The target is an anti-sigma factor antagonist from Promicromonosporaceae.

Target sequence: MDHDSSSDPGPNSGIASRTTEEATVLTLWGEVDAALREAASDAMAALAGRGTAHPIVLDTRDVTFIDSSGVAFILQVYMLGQETGTSVSLYQPSEAVAEVLEMVGMGGRIPLAEAEPAGRAG

Starting minibinder sequence: SYAIFNRFNAEFRRLYEQYVKAKAAGSEESKRLREILLPLLRFIVAGYLRADAEYAEAKRLGLPTN

A model of the two together, with the target as the first chain:
Amino acid sequence: MDHDSSSDPGPNSGIASRTTEEATVLTLWGEVDAALREAASDAMAALAGRGTAHPIVLDTRDVTFIDSSGVAFILQVYMLGQETGTSVSLYQPSEAVAEVLEMVGMGGRIPLAEAEPAGRAG
Amino acid sequence: SYAIFNRFNAEFRRLYEQYVKAKAAGSEESKRLREILLPLLRFIVAGYLRADAEYAEAKRLGLPTN
């Protein structure tokens, strides 16, 4: 199981982005904490450089732990969507993600994506 | 810098683990822990949002990002 399109064993935790014909998909997995700062910054830069044509899907189903820095990243993505008119949705948030989003007052405020993010890279 | 919020985040992680355990046990302690965790989490998140913005700006300008 890969968290991006690579066939290598991936790191235990990470943030990756990919663009499909339907969406820009951000995949978070493992322990999402301050160690992922550079990966989070790279993902934000990729979103900004791509413009706002594609919906953004946050796939957080494999997140096992998330702290305040991880929540901040999710909120930055959401705020970017609000500022640019780009839809942002969560695909199958793990219990860890759902709980901390509720704690910050974002419970139910980011729509759930109903379809699995496309595996087709664009 | 992120360093001060990383220390608060370590405290958050410790309390969150206690909260999960108390919640699974059905203990009233989970309610007290949640009351502590909510403002702590919101405080740290606000700090990281500012730090992330500063990191991105420094990176764009070619300044140190430690």
């Amino acid at each position: 199981m890969d968290h991006d399109s690579s066939s290598d064993p991936g790191p235990n935790s990470g943030i990756a982005s990919r663009t499909t014909e339907e969406a820009t998909v951000l995949t978070l997995w493992g322990e999402v904490d301050a160690a992922l700062r550079e990966a989070a910054s790279d993902a934000m830069a990729a979103l900004a450089g791509r413009g706002t044509a594609h919906p953004i899907v946050l796939d957080t189903r494999d997140v096992t732990f998330i702290d305040s820095s991880g929540v901040a990243f999710i909120l930055q993505v959401y705020m970017l969507g609000q500022e640019t008119g780009t839809s942002v949705s969560l695909y199958q948030p793990s219990e860890a993600v759902a709980e901390v989003l509720e704690m910050v007052g974002m419970g139910g405020r980011i729509p759930l994506a109903e379809a699995e993010p496309a595996g087709r890279a664009g | 810098s992120y360093a001060i919020f990383n220390r608060f985040n370590a405290e958050f992680r410790r309390l969150y683990e206690q909260y999960v355990k108390a919640k699974a046990a059905g203990s009233e302690e989970s309610k007290r822990l949640r009351e502590i965790l909510l403002p702590l989490l919101r405080f740290i998140v606000a700090g990281y949002l500012r730090a992330d913005a500063e990191y991105a700006e420094a990176k764009r300008l070619g300044l140190p990002t430690n």

Every structure and effect reported here is computed by a model, not measured.

Round 1 makes the substitution R13K in helix 1, and predicted binding is about the same as for the starting design, which stays the reference. Binder Arg13 forms a salt bridge with target Glu31 and rests against target Phe65. Lysine keeps the Phe65 contact and pairs with target Asp33 instead, which suggests that either long, positive side chain suits this acidic loop.

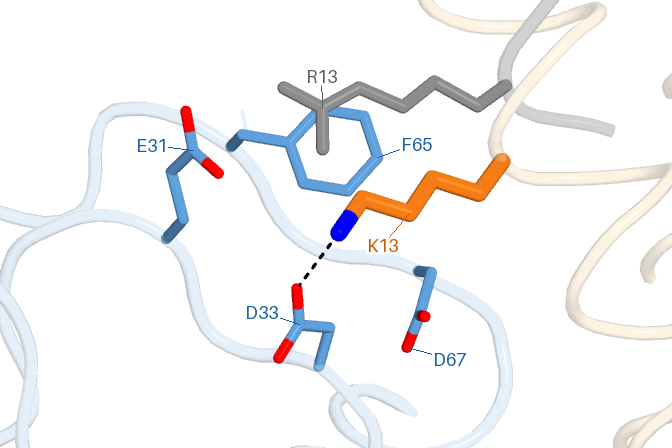
R13K beside target Glu31, Asp33 and Phe65, with the old side chain in gray, the new one in orange and target residues in blue. Each close-up shows one of several predicted models, with close polar atoms joined by dashes; the text counts only contacts that most of the models share.

Round 2 introduces N9L in helix 1, and the variant ranks lower. Binder Asn9 hydrogen-bonds to target Asp67 and Ser68, including the Ser68 backbone. Leucine is similar in size, but its side chain cannot form such bonds, a likely reason for the drop. The model cannot place this variant reliably, so its contacts are unknown.

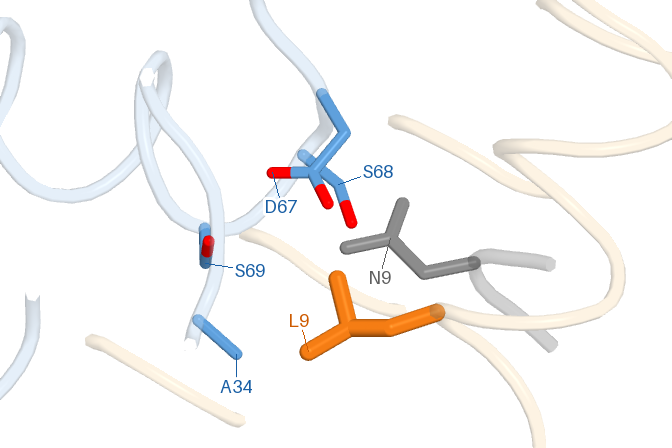
N9L with target Ala34, Asp67, Ser68 and Ser69.

With R34E in round 3, computed binding goes down. Arg34, in binder helix 2, forms a salt bridge with target Glu99. The variant's position on the target is uncertain, but reversing the charge would be expected to turn that attraction into repulsion.

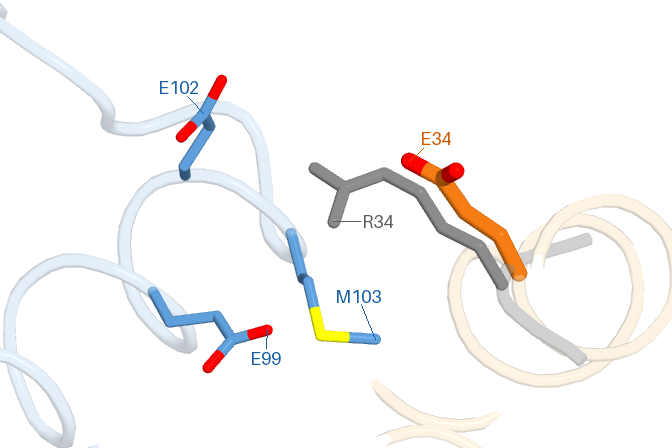
R34E with target Glu99, Glu102 and Met103.

Round 4 tests Y19N in helix 1, and predicted binding is weaker. Binder Tyr19 lies against target Glu99 and hydrogen-bonds to it. Asparagine is probably too short to do the same, a loss that appears to matter in this design, although there is no dependable model of the variant complex to confirm it.

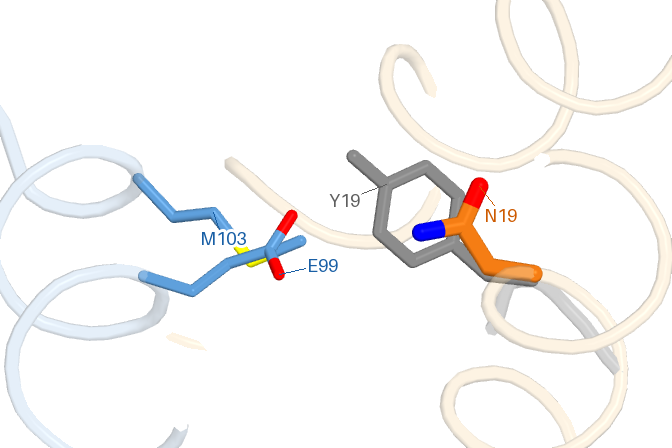
Y19N laid onto the earlier design's pose, with target Glu99 and Met103.

Y16N, in round 5, leaves the design less likely to bind, by the model. Binder Tyr16 sits about a helical turn from Tyr19 and also hydrogen-bonds to target Glu99. No binding arrangement is predicted with confidence, so it is only an inference that the shorter side chain fails to span the gap. The starting design remains the reference.

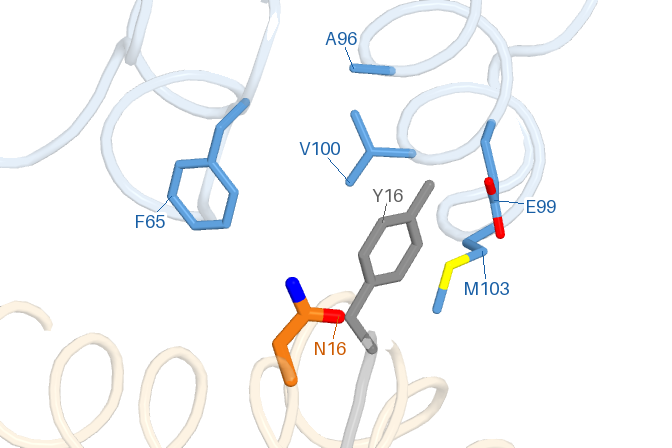
Y16N with target Phe65, Ala96, Glu99, Val100 and Met103.

Round 6 makes Y48T in helix 2, and predicted binding is far stronger. Binder Tyr48 lies against target Ser68 and Ser69, whereas threonine hydrogen-bonds to Ser68 and touches target Ala72. Elsewhere, binder Phe12 gains contact with target Phe65, while binder Asn9 gives up its hydrogen bond to Asp67 and its packing against Ser68. A compact side chain with both a hydroxyl and a methyl group seems to fit these small target residues better than a bulky ring does. The Y48T variant becomes the reference.

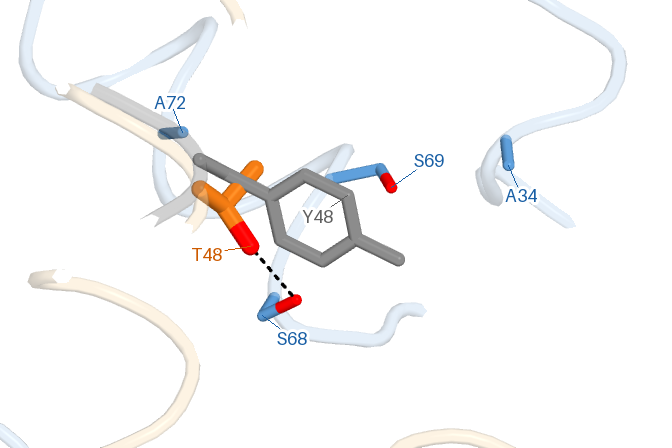
Y48T with target Ala34, Ser68, Ser69 and Ala72.

In round 7, the pair N6D/L38T ranks higher than the new reference. In binder helix 1, Asn6 only grazes target Ala34, but aspartate forms a salt bridge with target Arg37. In helix 2, both leucine and threonine at position 38 contact target Met103. The added charge pair is the more evident explanation, though neither substitution is tested alone. Both are carried forward.

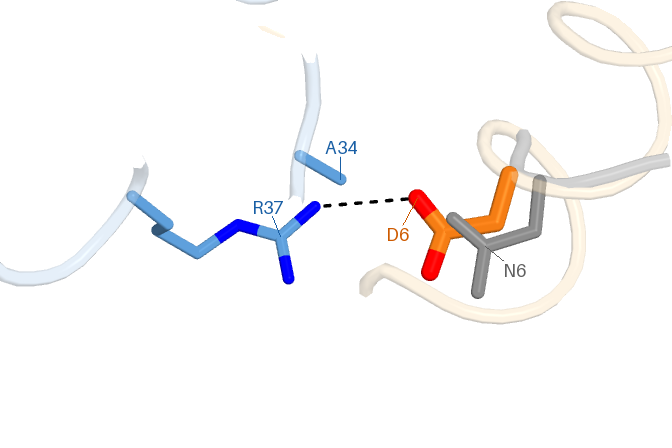
N6D with target Ala34 and Arg37.

Round 8 applies Y19N to the updated reference, and computed binding is essentially unchanged. Asparagine loses the tyrosine's hydrogen bond and packing with target Glu99 and finds no stable partner, while binder Arg34 loses contact with target Met103. The same substitution ranks lower in round 4, so the changes adopted since then may have made the interface less dependent on Tyr19. The reference keeps the tyrosine.

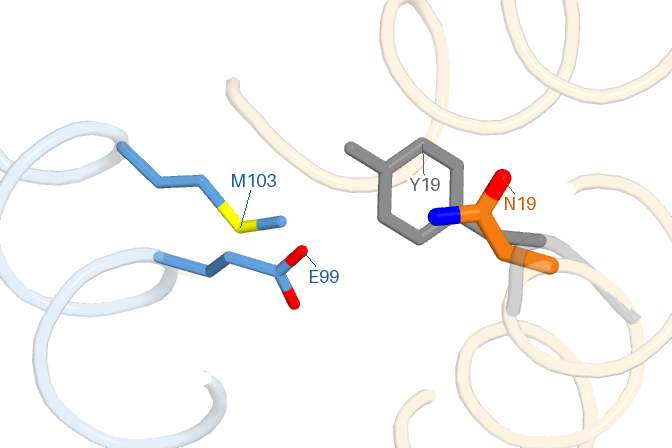
Y19N with target Glu99 and Met103.

Round 9 combines V45N/T48Y in helix 2, and the design ranks far lower. Binder Val45 fits against target Ser68 and Val71, and asparagine trades this packing for a hydrogen bond to the backbone of target Ala72. Restoring Tyr48 removes the threonine's hydrogen bond to Ser68. Among other shifts, binder Asn9 regains its bond to target Asp67, but binder Phe12 and Leu37 part from target Phe65 and Met103, respectively. Given round 6, the tyrosine probably explains much of the decline, while the share of V45N is unresolved.

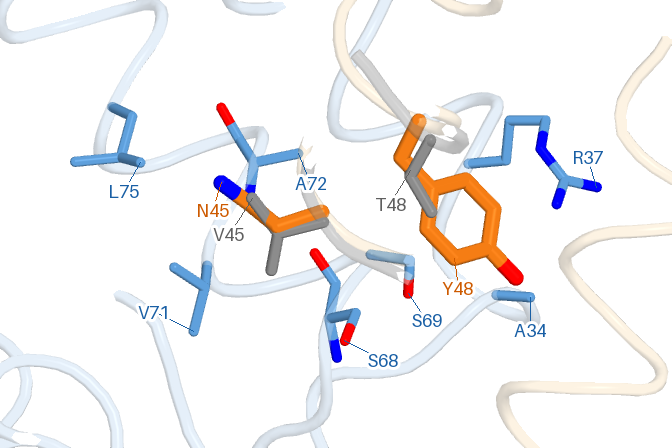
V45N/T48Y with target Ser68, Ser69, Val71, Ala72 and Leu75.

V45L, in round 10, leaves predicted binding about level. The larger side chain keeps target Val71, leaves Ser68 and reaches Ala72, Leu75 and Val104, while binder Thr48 loses its contact with Ala72. This hydrophobic patch apparently accepts either aliphatic residue, and the wider reach of leucine brings no net benefit. Val45 is retained.

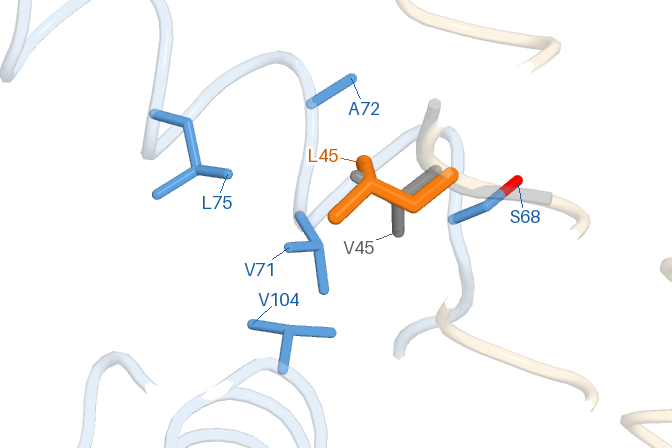
V45L with target Ser68, Val71, Ala72, Leu75 and Val104.

Round 11 introduces F5V in helix 1, and computed binding goes up. Binder Phe5 has no consistent contact with the target, and valine only brushes target Ser68, so the contacts do not explain the gain. F5V joins N6D/L38T/Y48T in the reference.

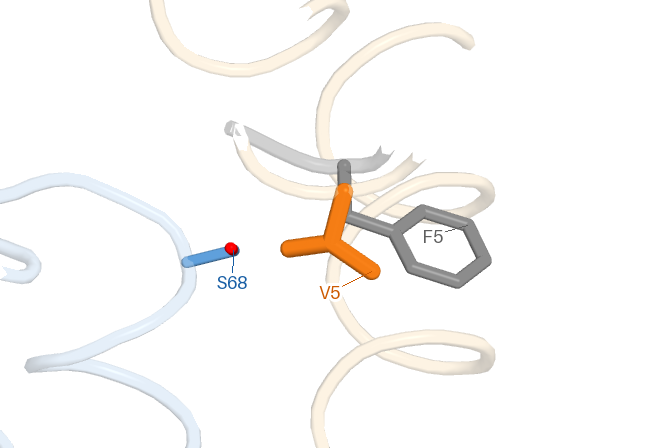
F5V with target Ser68.

With T48V/Y55S in round 12, predicted binding is weaker. Valine has nearly the shape of binder Thr48 and still meets target Ser68 and Ala72, but it lacks the hydroxyl that bonds to Ser68. Farther along helix 2, Tyr55 rests on target Ser41, whereas serine makes no lasting contact. Either loss could account for the result, and neither substitution is kept.

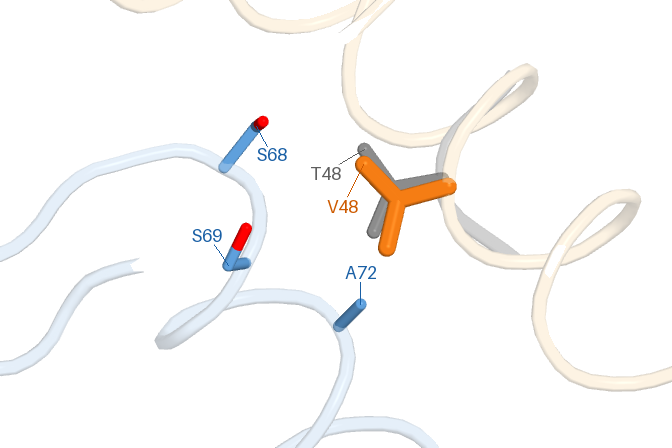
T48V with target Ser68, Ser69 and Ala72.

Round 13 tests F12D in helix 1, and by the model the variant is far less likely to bind. Binder Phe12 lies over a target loop, against Phe65 and Asp67. Aspartate hydrogen-bonds to target Ser68, including its backbone, but gives up the ring's packing and brings a negative charge close to Asp67. Binder Thr48 also stops packing against Ser68. The new polar contacts appear unable to offset the lost packing and the repulsion.

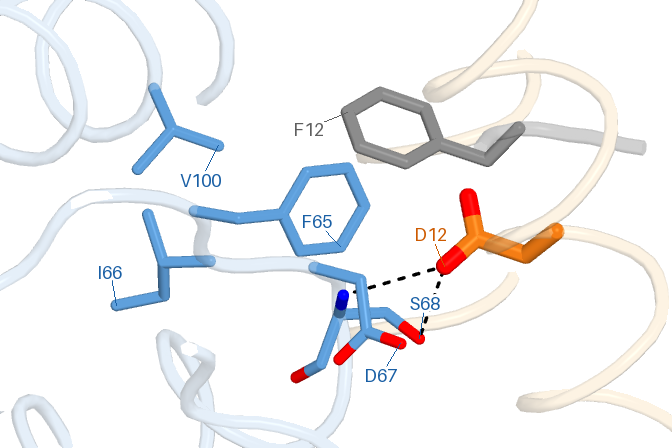
F12D with target Phe65, Ile66, Asp67, Ser68 and Val100.

Round 14 places F12S at the same site, and computed binding goes down sharply. Serine holds no stable contact with the target. In helix 2, binder Thr38 separates from target Met103, and binder Leu41 from target Ser68 and Val100, although binder Tyr16 and Tyr19 pick up contacts with Val100 and Met103, respectively. Because an uncharged replacement also fares badly, loss of the large hydrophobic ring is the likeliest cause common to both variants. Phe12 stays.

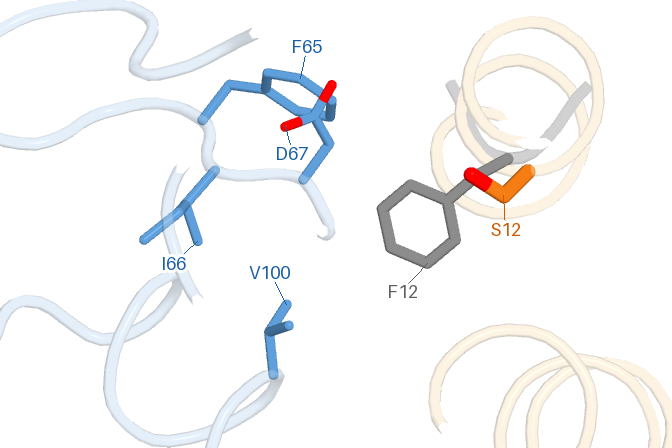
F12S with target Phe65, Ile66, Asp67 and Val100.

In round 15, T38I ranks about even with the reference. Isoleucine contacts target Met103 as threonine does, and binder Tyr19 also comes to touch that methionine. Leucine, threonine and isoleucine all reach Met103 from this helix 2 position, and the threonine hydroxyl seems dispensable. The reference retains Thr38.

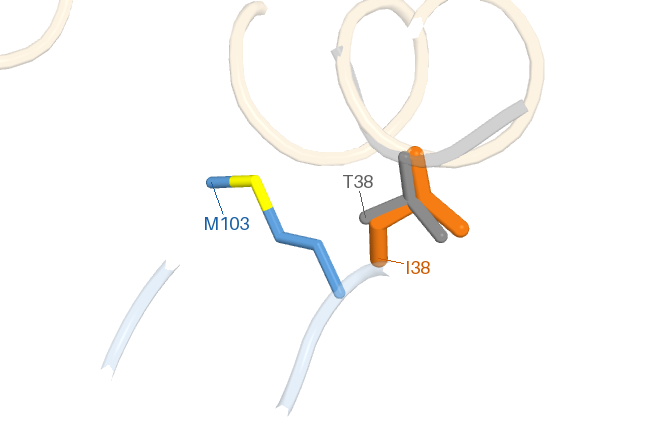
T38I with target Met103.

Round 16 makes R42M in helix 2, with no appreciable change in predicted binding. Binder Arg42 hydrogen-bonds to the backbone of target Met103 and lies along target Val104. Methionine preserves only the Val104 contact, which suggests that the charge and the hydrogen bond add little over a long nonpolar chain. The substitution is not adopted.

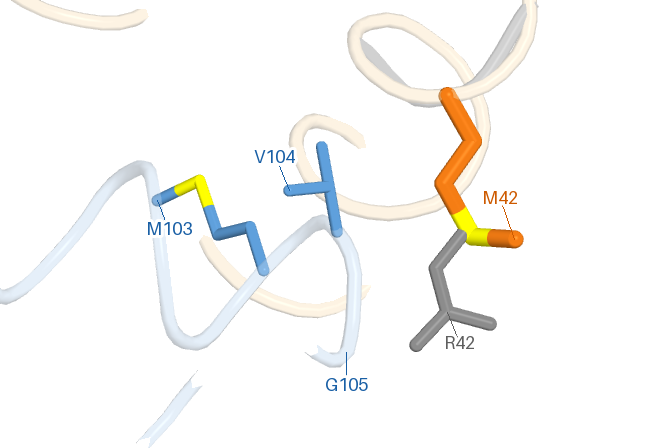
R42M with target Met103, Val104 and Gly105.

Y2M/N9G, in round 17, gives far weaker predicted binding. Near the start of binder helix 1, Tyr2 leans on target Arg37, which methionine hardly reaches. Glycine removes the contact of Asn9 with target Asp67 and its hydrogen bonds to Ser68, and may also loosen the helix. The salt bridge between binder Asp6 and Arg37 disappears too. The result agrees with the sensitivity of position 9 in round 2, but cannot be assigned to one substitution.

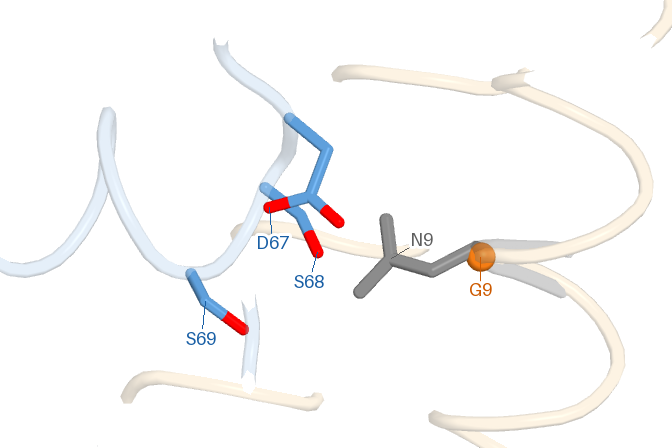
N9G with target Asp67, Ser68 and Ser69.

Round 18 pairs N9K/T48L, and the variant ranks far lower. Lysine hydrogen-bonds to target Ser69 in place of Ser68, and leucine touches Ser68 and Ala72 without offering a hydroxyl. Binder Leu49 gains contact with target Leu75, but binder Tyr2 and Asp6 both lose target Arg37, and Phe12 loses target Phe65. The larger side chains plausibly disturb the fit of helix 1 while removing hydrogen bonds to Ser68, though their separate effects are unknown. Neither is carried forward.

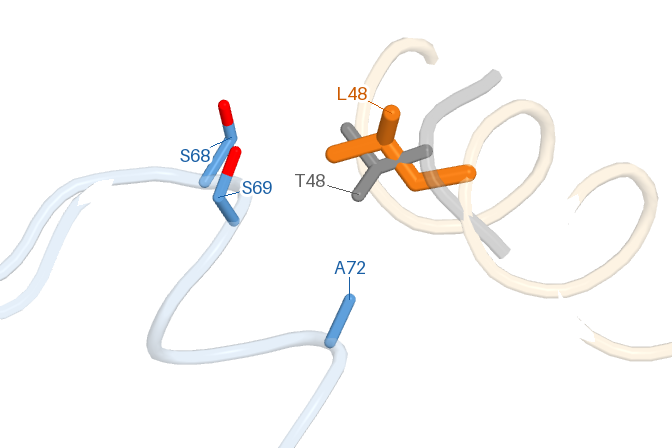
T48L with target Ser68, Ser69 and Ala72.

The best design overall is the reference from round 11, which carries F5V/N6D/L38T/Y48T. It ranks far higher than the starting design, and its interface is predicted with confidence.

Final sequence: SYAIVDRFNAEFRRLYEQYVKAKAAGSEESKRLREILTPLLRFIVAGTLRADAEYAEAKRLGLPTN

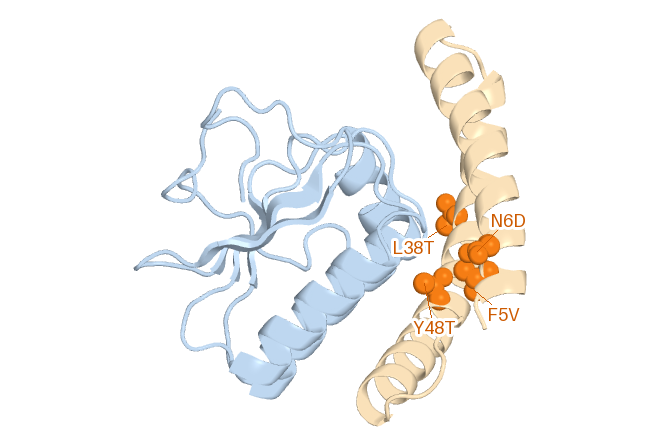
The whole final complex, with the target in pale blue, the binder in pale orange and the side chains that differ from the start as orange spheres.

The predictions favor a binder that closely fits the target stretch from Phe65 to Ala72. On the binder, this means a large hydrophobic ring at position 12 against target Phe65 and Asp67, with compact hydrogen-bonding side chains, Asn9 and Thr48, at target Ser68. An acidic residue at position 6 opposite target Arg37 appears useful, though it is tested only alongside L38T, and valine is preferred to phenylalanine at position 5 for no evident structural reason.

Around target Glu99, the model favors a positive residue at binder position 34 and tyrosines at 16 and 19, although Tyr19 matters less in a higher-ranking background. Binder Leu37 and Leu41 cover target Met103 but are never varied. There is latitude for arginine or lysine at position 13, threonine or isoleucine at 38, arginine or methionine at 42, and valine or leucine at 45. The predictions disfavor small polar or acidic residues at 12, leucine at 9, asparagine at 16, a negative charge at 34, tyrosine at 48, and combinations that remove the hydrogen bonds to target Ser68.